Biochemist: The target is a DUF3052 domain-containing protein.

Target sequence: MQETIKKFKFKDKGIVLNAPDSLEDKFVELGFETSLHKEDKSKNTLVFINNQKEYLDFLTNSLERIEDDSVLWFGYPKGTSKIKTDINRDTIRTTGEEFGITTVTAVSINETWSALRFRPIDKVGKR

Starting binder: RERVLREAFRRFMEAVERSRERGEPDPAQIEAFREFEDRALAYLGRARAERAARALRRVIRFVARARVEGRRVTYEEVLRAFREFLREEQ

Here is the predicted structure of the unmutated complex.
């Protein structure tokens, strides 16, 4: 788990949201918090999404709590997993672009989950 | 001149409107955003251009959220939101 977490390039203690129970405990042991703060924007965030509804709920209700151009990852089920879902890497990218963010890179979390890093659309493809 | 920046902003707003009408991302929206940012950097300086870019990203989110919620917003409401976001970004 620690080597996987290094791939996220978090700059400080992170916030992990909506993680599967089996993964949440591991993140908490490593010092992650599991909820957003009302007063401070999050600078290091990993959000697990199971489907389009959860993704849209985050984008509409919670994205404003994420610091601009901070470390933001969405964890999603791999196509080879047994999790039934209506999202994949391509739909996650296109939906995010409607909200002004787009993909930068991907990492594997484990055999079930992948993560995509996002940045504001005007920061990708530019120096 | 300010006219070049104003024209770039107008093109961005037109692209946002087209994306809203289609209900999906439009490559022209991204291009227009980047063009506006480049011109704002040239004419306003880095600090003000970055504030404008943050405000425009909030406009994109405002419109996208309205679409998901089934709520209609007018062009004038979008422009008013941009002005408010710009003030909040200082």
């Amino acid at each position: 788990m620690q080597e996987t977490i290094k791939k996220f390039k978090f700059k400080d203690k992170g916030i992990v949201l909506n993680a599967p129970d089996s993964l949440e405990d591991k993140f908490v042991e490593l010092g992650f918090e599991t909820s957003l703060h009302k007063e401070d924007k999050s600078k290091n965030t990993l959000v697990f999404i199971n489907n389009q509804k959860e993704y849209l709920d985050f984008l509409t209700n919670s994205l404003e709590r994420i610091e601009d151009d901070s470390v933001l990852w969405f964890g999603y089920p791999k196509g080879t997993s047994k999790i039934k879902t209506d999202i994949n890497r391509d739909t996650i990218r296109t939906t995010g672009e409607e909200f002004g963010i787009t993909t930068v890179t991907a990492v594997s979390i484990n055999e079930t989950w992948s993560a995509l890093r996002f940045r504001p659309i005007d920061k990708v493809g530019k120096r | 001149r300010e006219r070049v920046l104003r024209e770039a902003f107008r093109r961005f707003m037109e692209a946002v409107e087209r994306s809203r009408e289609r209900g999906e991302p439009d490559p022209a929206q991204i291009e227009a955003f980047r063009e506006f940012e480049d011109r704002a950097l040239a004419y306003l300086g880095r600090a003000r251009a970055e504030r404008a870019a943050r405000a425009l990203r909030r406009v994109i989110r405002f419109v996208a959220r309205a679409r998901v919620e089934g709520r209609r917003v007018t062009y004038e409401e979008v422009l008013r939101a941009f002005r408010e976001f710009l003030r909040e970004e200082q």

Structural biologist: Every structure and outcome here is predicted, and nothing is measured.

Biochemist: The first round changes binder Arg34 to Lys, Glu37 to Asp and Ala64 to Met. On the target, Arg34 hydrogen-bonds to the Val124 backbone, Glu37 lies against Asp122, and Ala64 rests on Phe99. Before I order this, does it hurt binding?

Structural biologist: Yes, predicted binding suffers. Lys34 loses the hydrogen bond. Asp37 gains a salt bridge to target Arg127, and Met64 touches target Glu98 and Phe99, but binder Val68 loses Phe99. The missing bond or the bulkier methionine could be responsible.

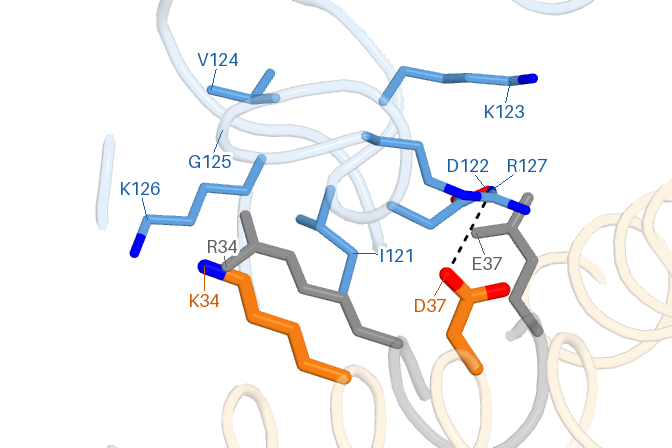
Binder Glu37 to Asp and Arg34 to Lys near target Asp122, Val124 and Arg127, with old side chains gray, new ones orange and target residues blue. Dashes in these pictures mark polar contacts in a single prediction; a bond that most other predictions lack is treated as absent in the text.

Biochemist: In the binder's loop, Glu24 grazes target Glu98, and Pro25 sits against target Thr94, Glu97 and Glu98. With Glu24 to Arg, Pro25 to Arg and Glu37 to Met, does the binder fare better or worse than the start?

Structural biologist: Worse, by prediction. Met37 still touches target Asp122, but Arg24 finds no steady partner and Arg25 keeps only target Thr94. Positive charge near an acidic patch apparently offers little without actual pairing.

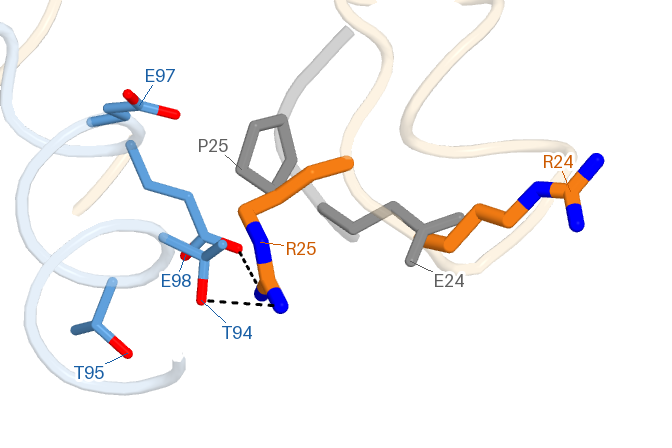
Binder Pro25 to Arg and Glu24 to Arg near target Thr94, Glu97 and Glu98.

Biochemist: Suppose someone swaps only Ala64 to Gly, where the binder's third helix meets target Phe99. Is that an upgrade?

Structural biologist: No, a large predicted downgrade. Gly64 hardly reaches target Phe99, and binder Arg54 loses target Asp68. Alanine's methyl probably fills a small space against the ring, and glycine may also destabilize the helix.

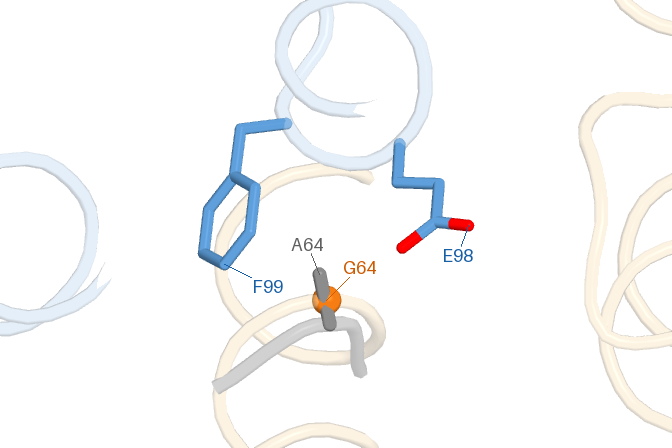
Binder Ala64 to Gly beside target Glu98 and Phe99.

Biochemist: Binder Glu37 sits near a like charge, target Asp122. Before I order Glu37 to Asp alone, does it hurt?

Structural biologist: No, it's predicted to be essentially neutral, so it isn't kept. Asp37 pairs with target Arg127 but stays near Asp122, and binder Arg34 loses its backbone bond. Gains and losses may cancel. This suggests the first round's setback involves its other swaps.

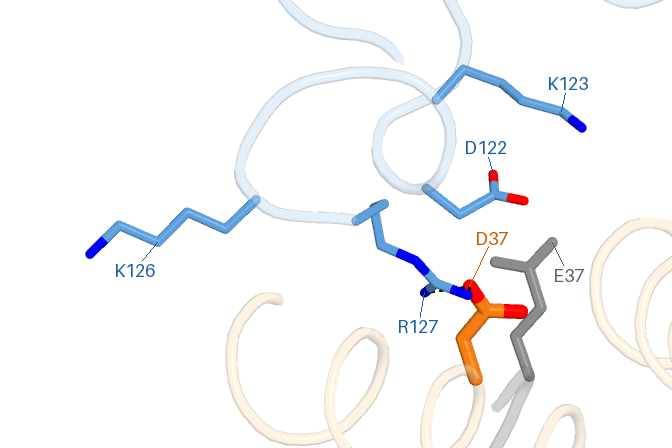
Binder Glu37 to Asp near target Asp122 and Arg127.

Biochemist: Back at the methyl on target Phe99, tell me whether Ala64 to Asp leaves the binder holding the target more tightly or more loosely than the best design so far.

Structural biologist: Far more loosely in the prediction, with no reliable placement of the binder. Pressing a carboxylate against an aromatic ring, next to acidic target Glu98, is probably too costly.

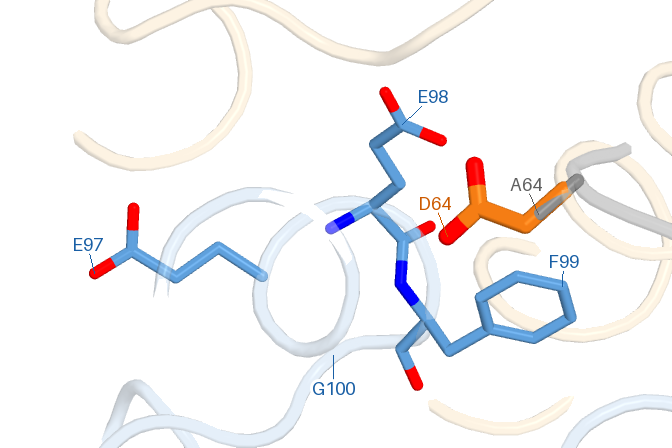
Binder Ala64 to Asp, overlaid on the earlier design's pose, near target Glu98 and Phe99.

Biochemist: Binder Phe33 lies on target Ile121 and Asp122, and binder Arg67 forms a salt bridge with target Glu98. Would Phe33 to Lys and Arg67 to Asn be an upgrade, along with Arg34 to Met at the bond to target Val124?

Structural biologist: No, a severe predicted downgrade, and no trustworthy bound arrangement emerges. An aromatic ring and two arginines disappear together, so I can't apportion the blame.

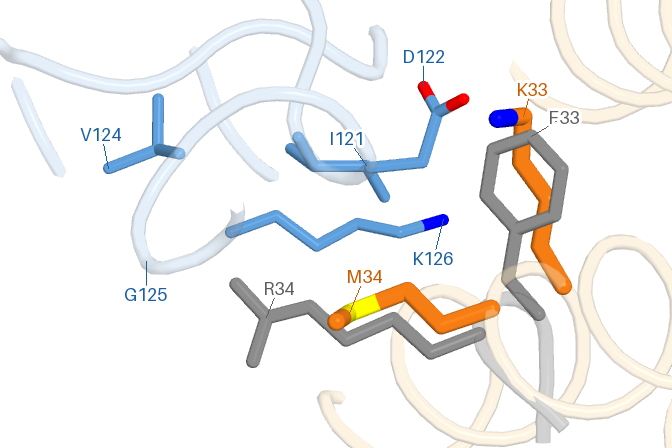
Binder Arg34 to Met and Phe33 to Lys, overlaid on the earlier design's pose, near target Ile121, Asp122 and Val124.

Biochemist: Binder Ile60 covers target Phe99 and Gly100. Before I order Ile60 to Met with Phe33 to Tyr and Arg67 to Gln, does that hurt?

Structural biologist: Yes, modelled binding suffers badly. On the target, Met60 keeps only Gly100, Tyr33 keeps only Ile121, and Gln67 has no salt bridge to Glu98. Binder Val68 also leaves Phe99. Thinner coverage around that ring may explain the drop, though no swap is isolated.

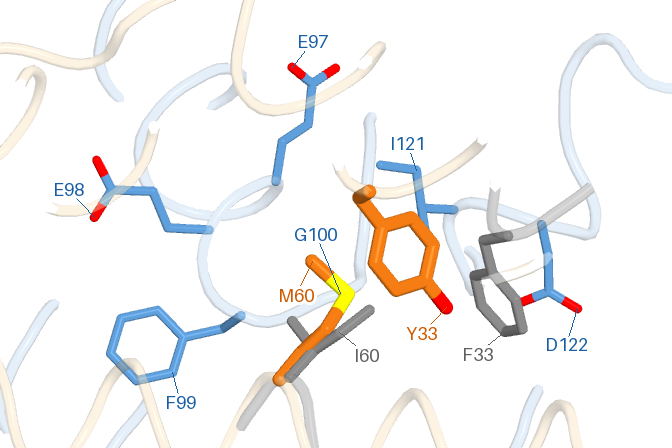
Binder Ile60 to Met and Phe33 to Tyr near target Phe99, Gly100 and Ile121.

Biochemist: Binder Val16 has no steady contact, Ile30 skims target Glu97 and Ile121, and Arg65 bonds to the backbone of target Thr60. Are Val16 to Lys, Ile30 to Tyr and Arg65 to Lys better or worse than the start?

Structural biologist: Better, as computed, making this the best design so far. Lys16 bonds to the backbone of target Glu97. Tyr30 hydrogen-bonds to that glutamate and leans on target Ile121, while Lys65 touches Thr60 without the bond. Tyrosine's ring and hydroxyl plausibly suit this partly greasy, partly polar patch, but the swaps share the credit.

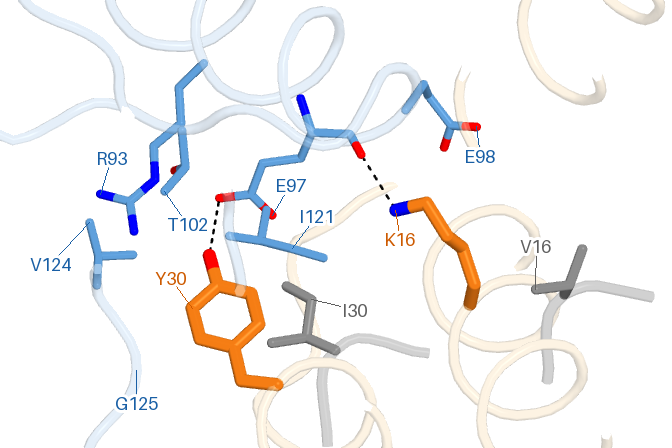
Binder Ile30 to Tyr and Val16 to Lys near target Glu97, Glu98 and Ile121.

Biochemist: In that design, binder Val68 touches target Leu56, Thr60 and Phe99. Suppose we add Val68 to Thr, Ala64 to Lys by the same ring, and Glu37 to Gln by target Asp122. An upgrade?

Structural biologist: No, a large predicted downgrade, with the binder's position left uncertain. A long charged residue and a hydroxyl probably suit the hydrophobic patch poorly, though their effects aren't separated.

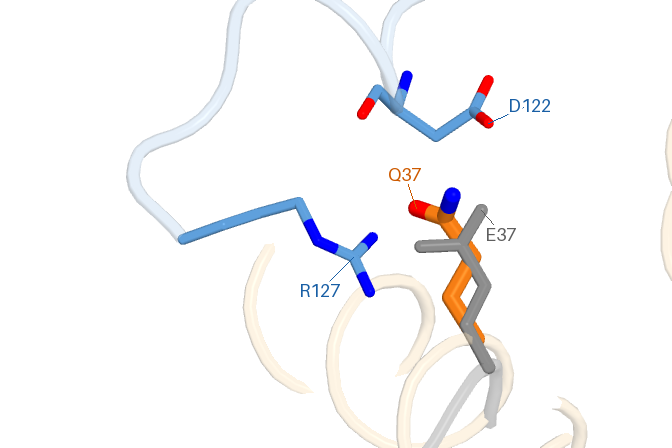
Binder Glu37 to Gln, overlaid on the earlier design's pose, near target Asp122 and Arg127.

Biochemist: Before I order Phe33 to Leu, Glu37 to Leu and Ala64 to Gly, at the contacts with target Ile121, Asp122 and Phe99, do they hurt?

Structural biologist: Yes, predicted binding falls sharply. The binder shifts, with Leu33 on target Ile121, Leu37 on Asp122 and Gly64 scarcely reaching Phe99. Binder Lys16 loses its backbone bond. Glycine is a likely contributor, given its effect alone.

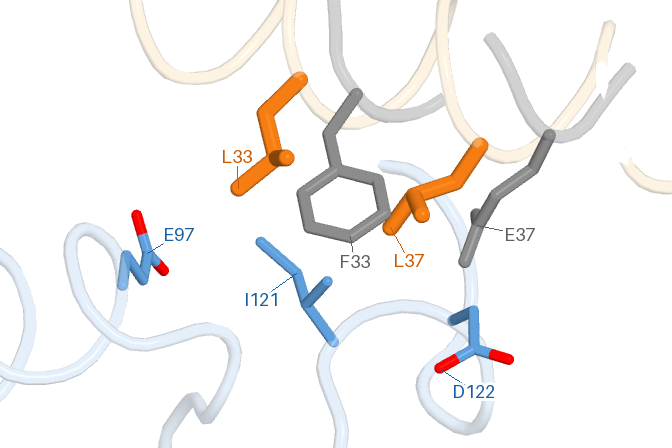
Binder Phe33 to Leu and Glu37 to Leu near target Ile121 and Asp122, with the old binder overlaid on the new pose.

Biochemist: Binder Arg54 now only brushes target Asp68. Is Arg54 to Met better or worse than the best design so far?

Structural biologist: Neither; predicted binding looks about equal, and arginine stays. Met54 makes similarly faint contact, suggesting this position contributes little.

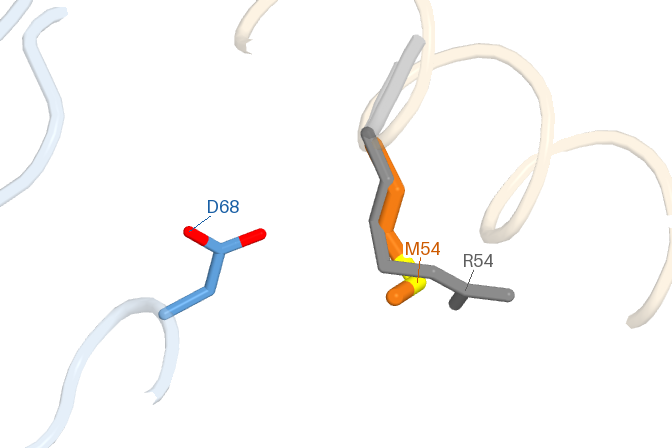
Binder Arg54 to Met beside target Asp68.

Biochemist: Binder Arg1 has no steady partner, Pro25 touches target Glu97, and Gln29 grazes target Glu97 and Ile121. Would Arg1 to Met, Pro25 to Ala and Gln29 to Tyr be an upgrade?

Structural biologist: Yes, a predicted upgrade, and all three carry forward. Tyr29, on the second helix, bonds to the backbone of target Glu97, as binder Lys16 gives up that bond, and rests on target Ile121. Binder Tyr30 gains target Thr102. Met1 and Ala25 make little or no contact, so the new ring is the likeliest explanation, though it isn't tested alone.

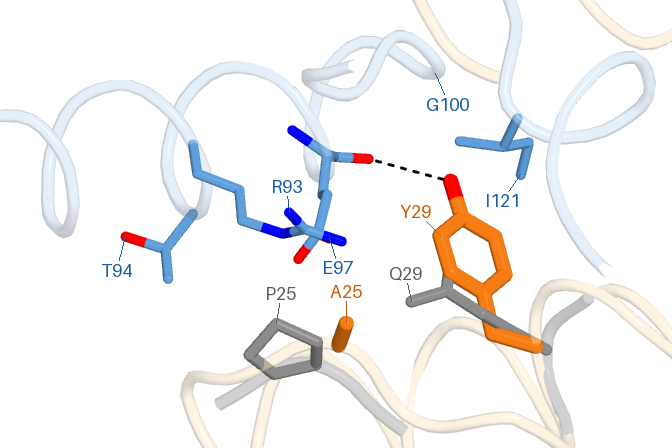
Binder Gln29 to Tyr and Pro25 to Ala near target Arg93, Glu97 and Ile121.

Biochemist: Binder Glu24 only skims target Thr94 and Glu97. Before Glu24 to Gly goes on the order sheet, does it hurt?

Structural biologist: No, it actually helps predicted binding, giving a new best design so far. Gly24 still hardly touches the target, but binder Tyr30 gains target Val124. Local contacts don't explain the gain; perhaps glycine lets the loop turn more comfortably.

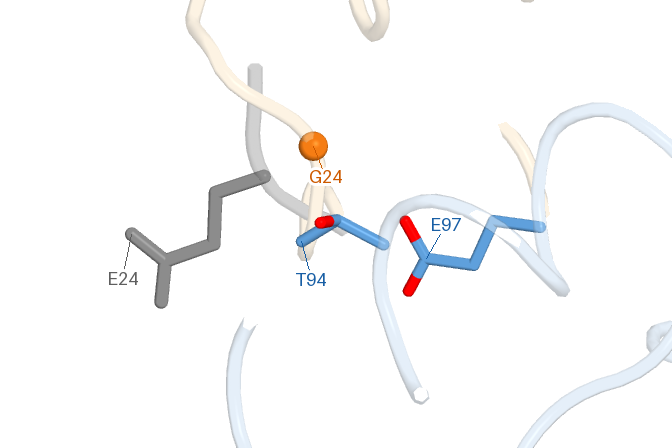
Binder Glu24 to Gly near target Thr94 and Glu97.

Biochemist: Binder Tyr29 spans target Glu97 and Ile121. Is Tyr29 to Arg better or worse when joined by Glu37 to Leu, at target Asp122, and Ala64 to Gly, at target Glu98 and Phe99?

Structural biologist: Far worse, by prediction, with no dependable complex to inspect. The glycine could account for much of that, so this round says little about arginine itself.

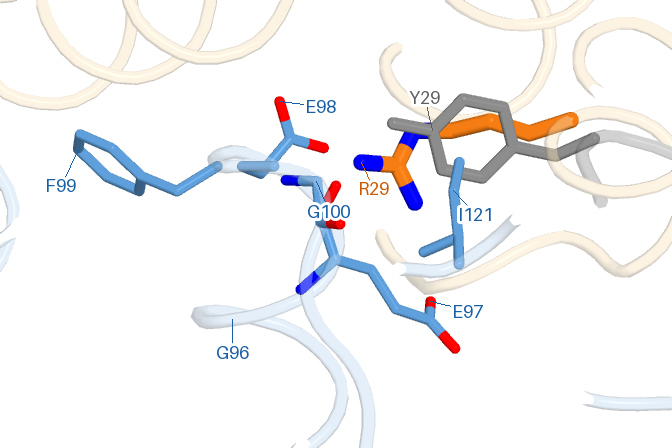
Binder Tyr29 to Arg, overlaid on the earlier design's pose, near target Glu97 and Ile121.

Biochemist: Binder Tyr30 now hydrogen-bonds to target Arg93, Glu97 and Thr102 and lies against Ile121 and Val124. Suppose someone combines Tyr30 to Leu with Tyr29 to Arg and Glu37 to Tyr. An upgrade?

Structural biologist: No, a steep computed downgrade. Leu30 keeps only target Ile121, Arg29 merely brushes target Glu97 and Glu98, and Tyr37 has no steady partner. Losing both tyrosines' hydrogen bonds and broad surfaces is the probable cause.

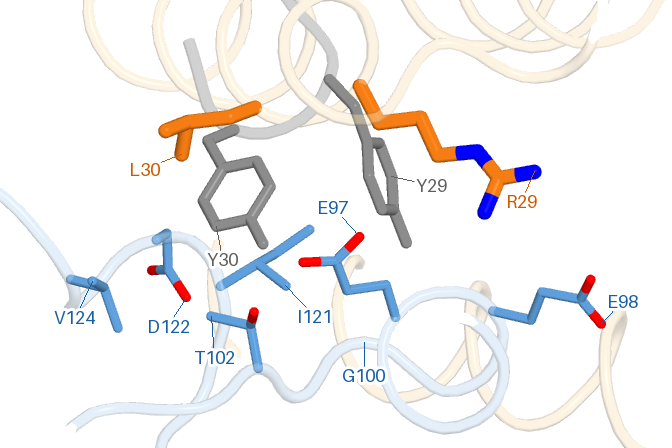
Binder Tyr30 to Leu and Tyr29 to Arg near target Glu97, Thr102 and Ile121.

Biochemist: Binder Gly24 hardly meets target Thr94 and Glu97. Before I order Gly24 to Gln, does it hurt?

Structural biologist: Yes, predicted binding suffers. Gln24 only grazes target Thr94. Since neutral glutamine and charged glutamate both trail glycine, backbone freedom or small size seems a better explanation than charge removal alone.

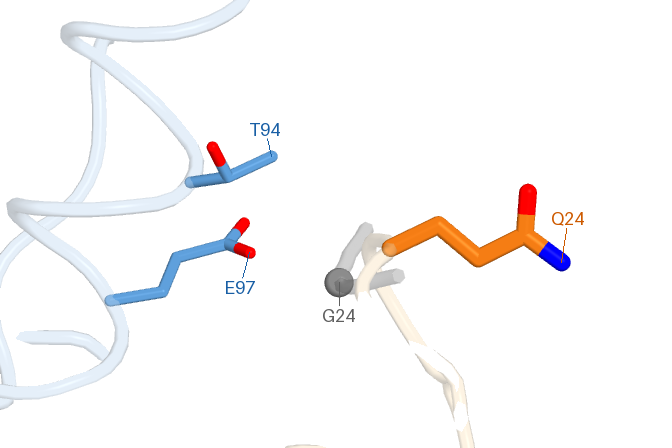
Binder Gly24 to Gln near target Thr94 and Glu97.

Biochemist: Binder Lys65 rests on target Thr60. Does reverting Lys65 to Arg put the binder ahead of the best design so far, or behind it?

Structural biologist: Neither; binding is modelled as about equal, so lysine stays. Arg65 regains the bond to that threonine's backbone, but either long, basic side chain seems adequate.

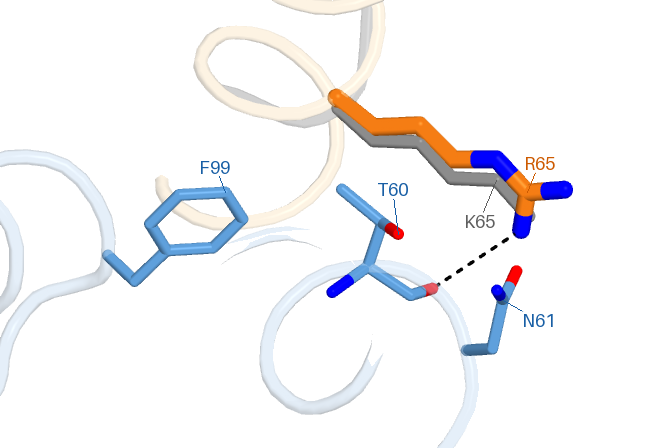
Binder Lys65 to Arg near target Thr60, Asn61 and Phe99.

Biochemist: Take Tyr30 to Ile in the network around target Glu97, Arg54 to His at the faint contact with target Asp68, and Val68 to Phe over target Thr60 and Phe99. Is that an upgrade?

Structural biologist: No, a large predicted downgrade. His54 touches target Asp68, and Phe68 reaches target Leu56, Glu98 and Phe99, but Ile30 retains only a glancing contact with target Ile121. The lost tyrosine network probably matters, although the bulkier Phe68 may also contribute.

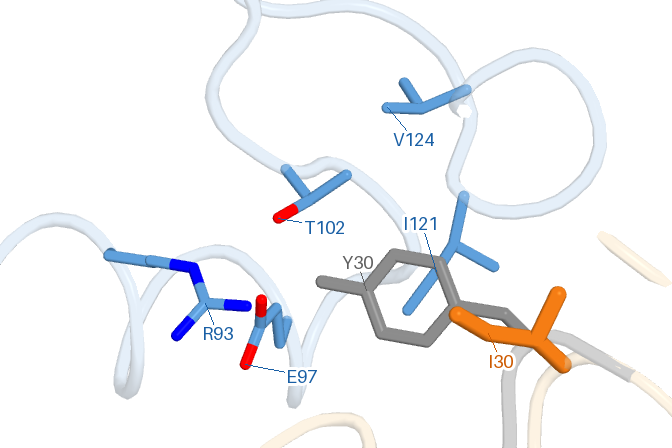
Binder Tyr30 to Ile near target Arg93, Glu97, Thr102 and Ile121.

Biochemist: Binder Ala25 bonds through its backbone to target Glu97. Before I order Ala25 to Ser, does it hurt?

Structural biologist: No, it's essentially neutral in the prediction, and alanine stays. Ser25 keeps that bond and adds others to target Arg93 and Glu97. These may simply replace bonds to water, for little net gain.

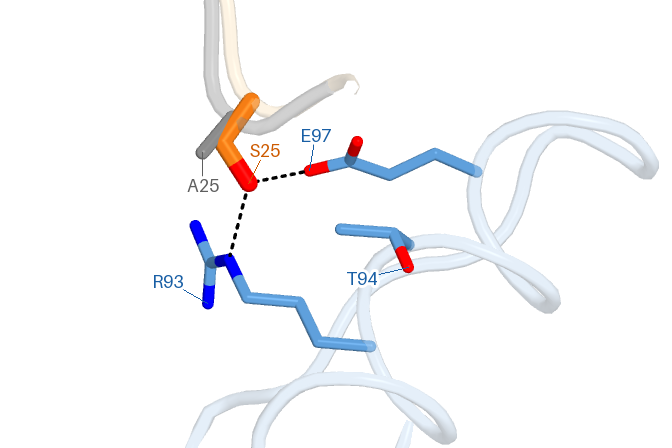
Binder Ala25 to Ser near target Arg93, Thr94 and Glu97.

Biochemist: Which design is best overall?

Structural biologist: The one carrying Arg1 to Met, Val16 to Lys, Glu24 to Gly, Pro25 to Ala, Gln29 to Tyr, Ile30 to Tyr and Arg65 to Lys. It is predicted to bind far better than the start, with a confidently modelled interface.

Final sequence: MERVLREAFRRFMEAKERSRERGGADPAYYEAFREFEDRALAYLGRARAERAARALRRVIRFVAKARVEGRRVTYEEVLRAFREFLREEQ

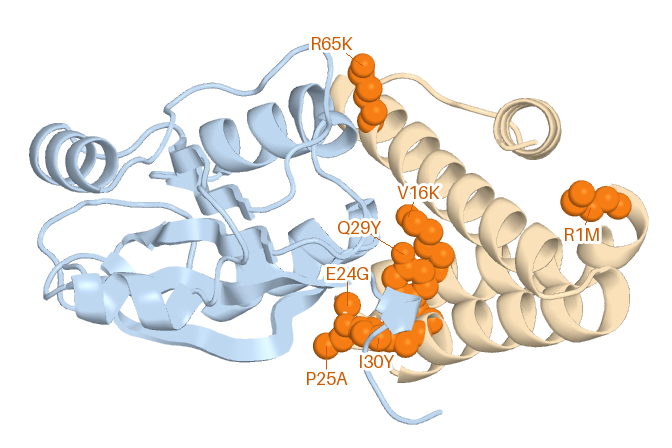
The whole final complex, with the target pale blue, the binder pale orange and side chains that differ from the start as orange spheres.

Biochemist: So what does this target want from a binder?

Structural biologist: The predictions favor tyrosines at binder positions 29 and 30, with rings against target Ile121 and hydrogen bonds around target Glu97. Binder Phe33 extends that surface. Over target Phe99, they favor the binder's compact hydrophobic group of Ile60, Ala64 and Val68. Single swaps give the clearest support to Ala64 and to the loop's Gly24.

Around this core, binder Lys16 pairs with target Glu98, binder Arg34 bonds to the target backbone at Val124 and Lys126, and binder Arg57 and Arg61 pair with target Asp68, though those last two arginines are never varied.

The predictions argue against glycine or charge at binder position 64, and against combinations that strip out the second helix's aromatic rings. They tolerate Asp37, Met54, Arg65 and Ser25 in the binder, but an extra hydrogen bond or salt bridge is no guarantee of better predicted binding.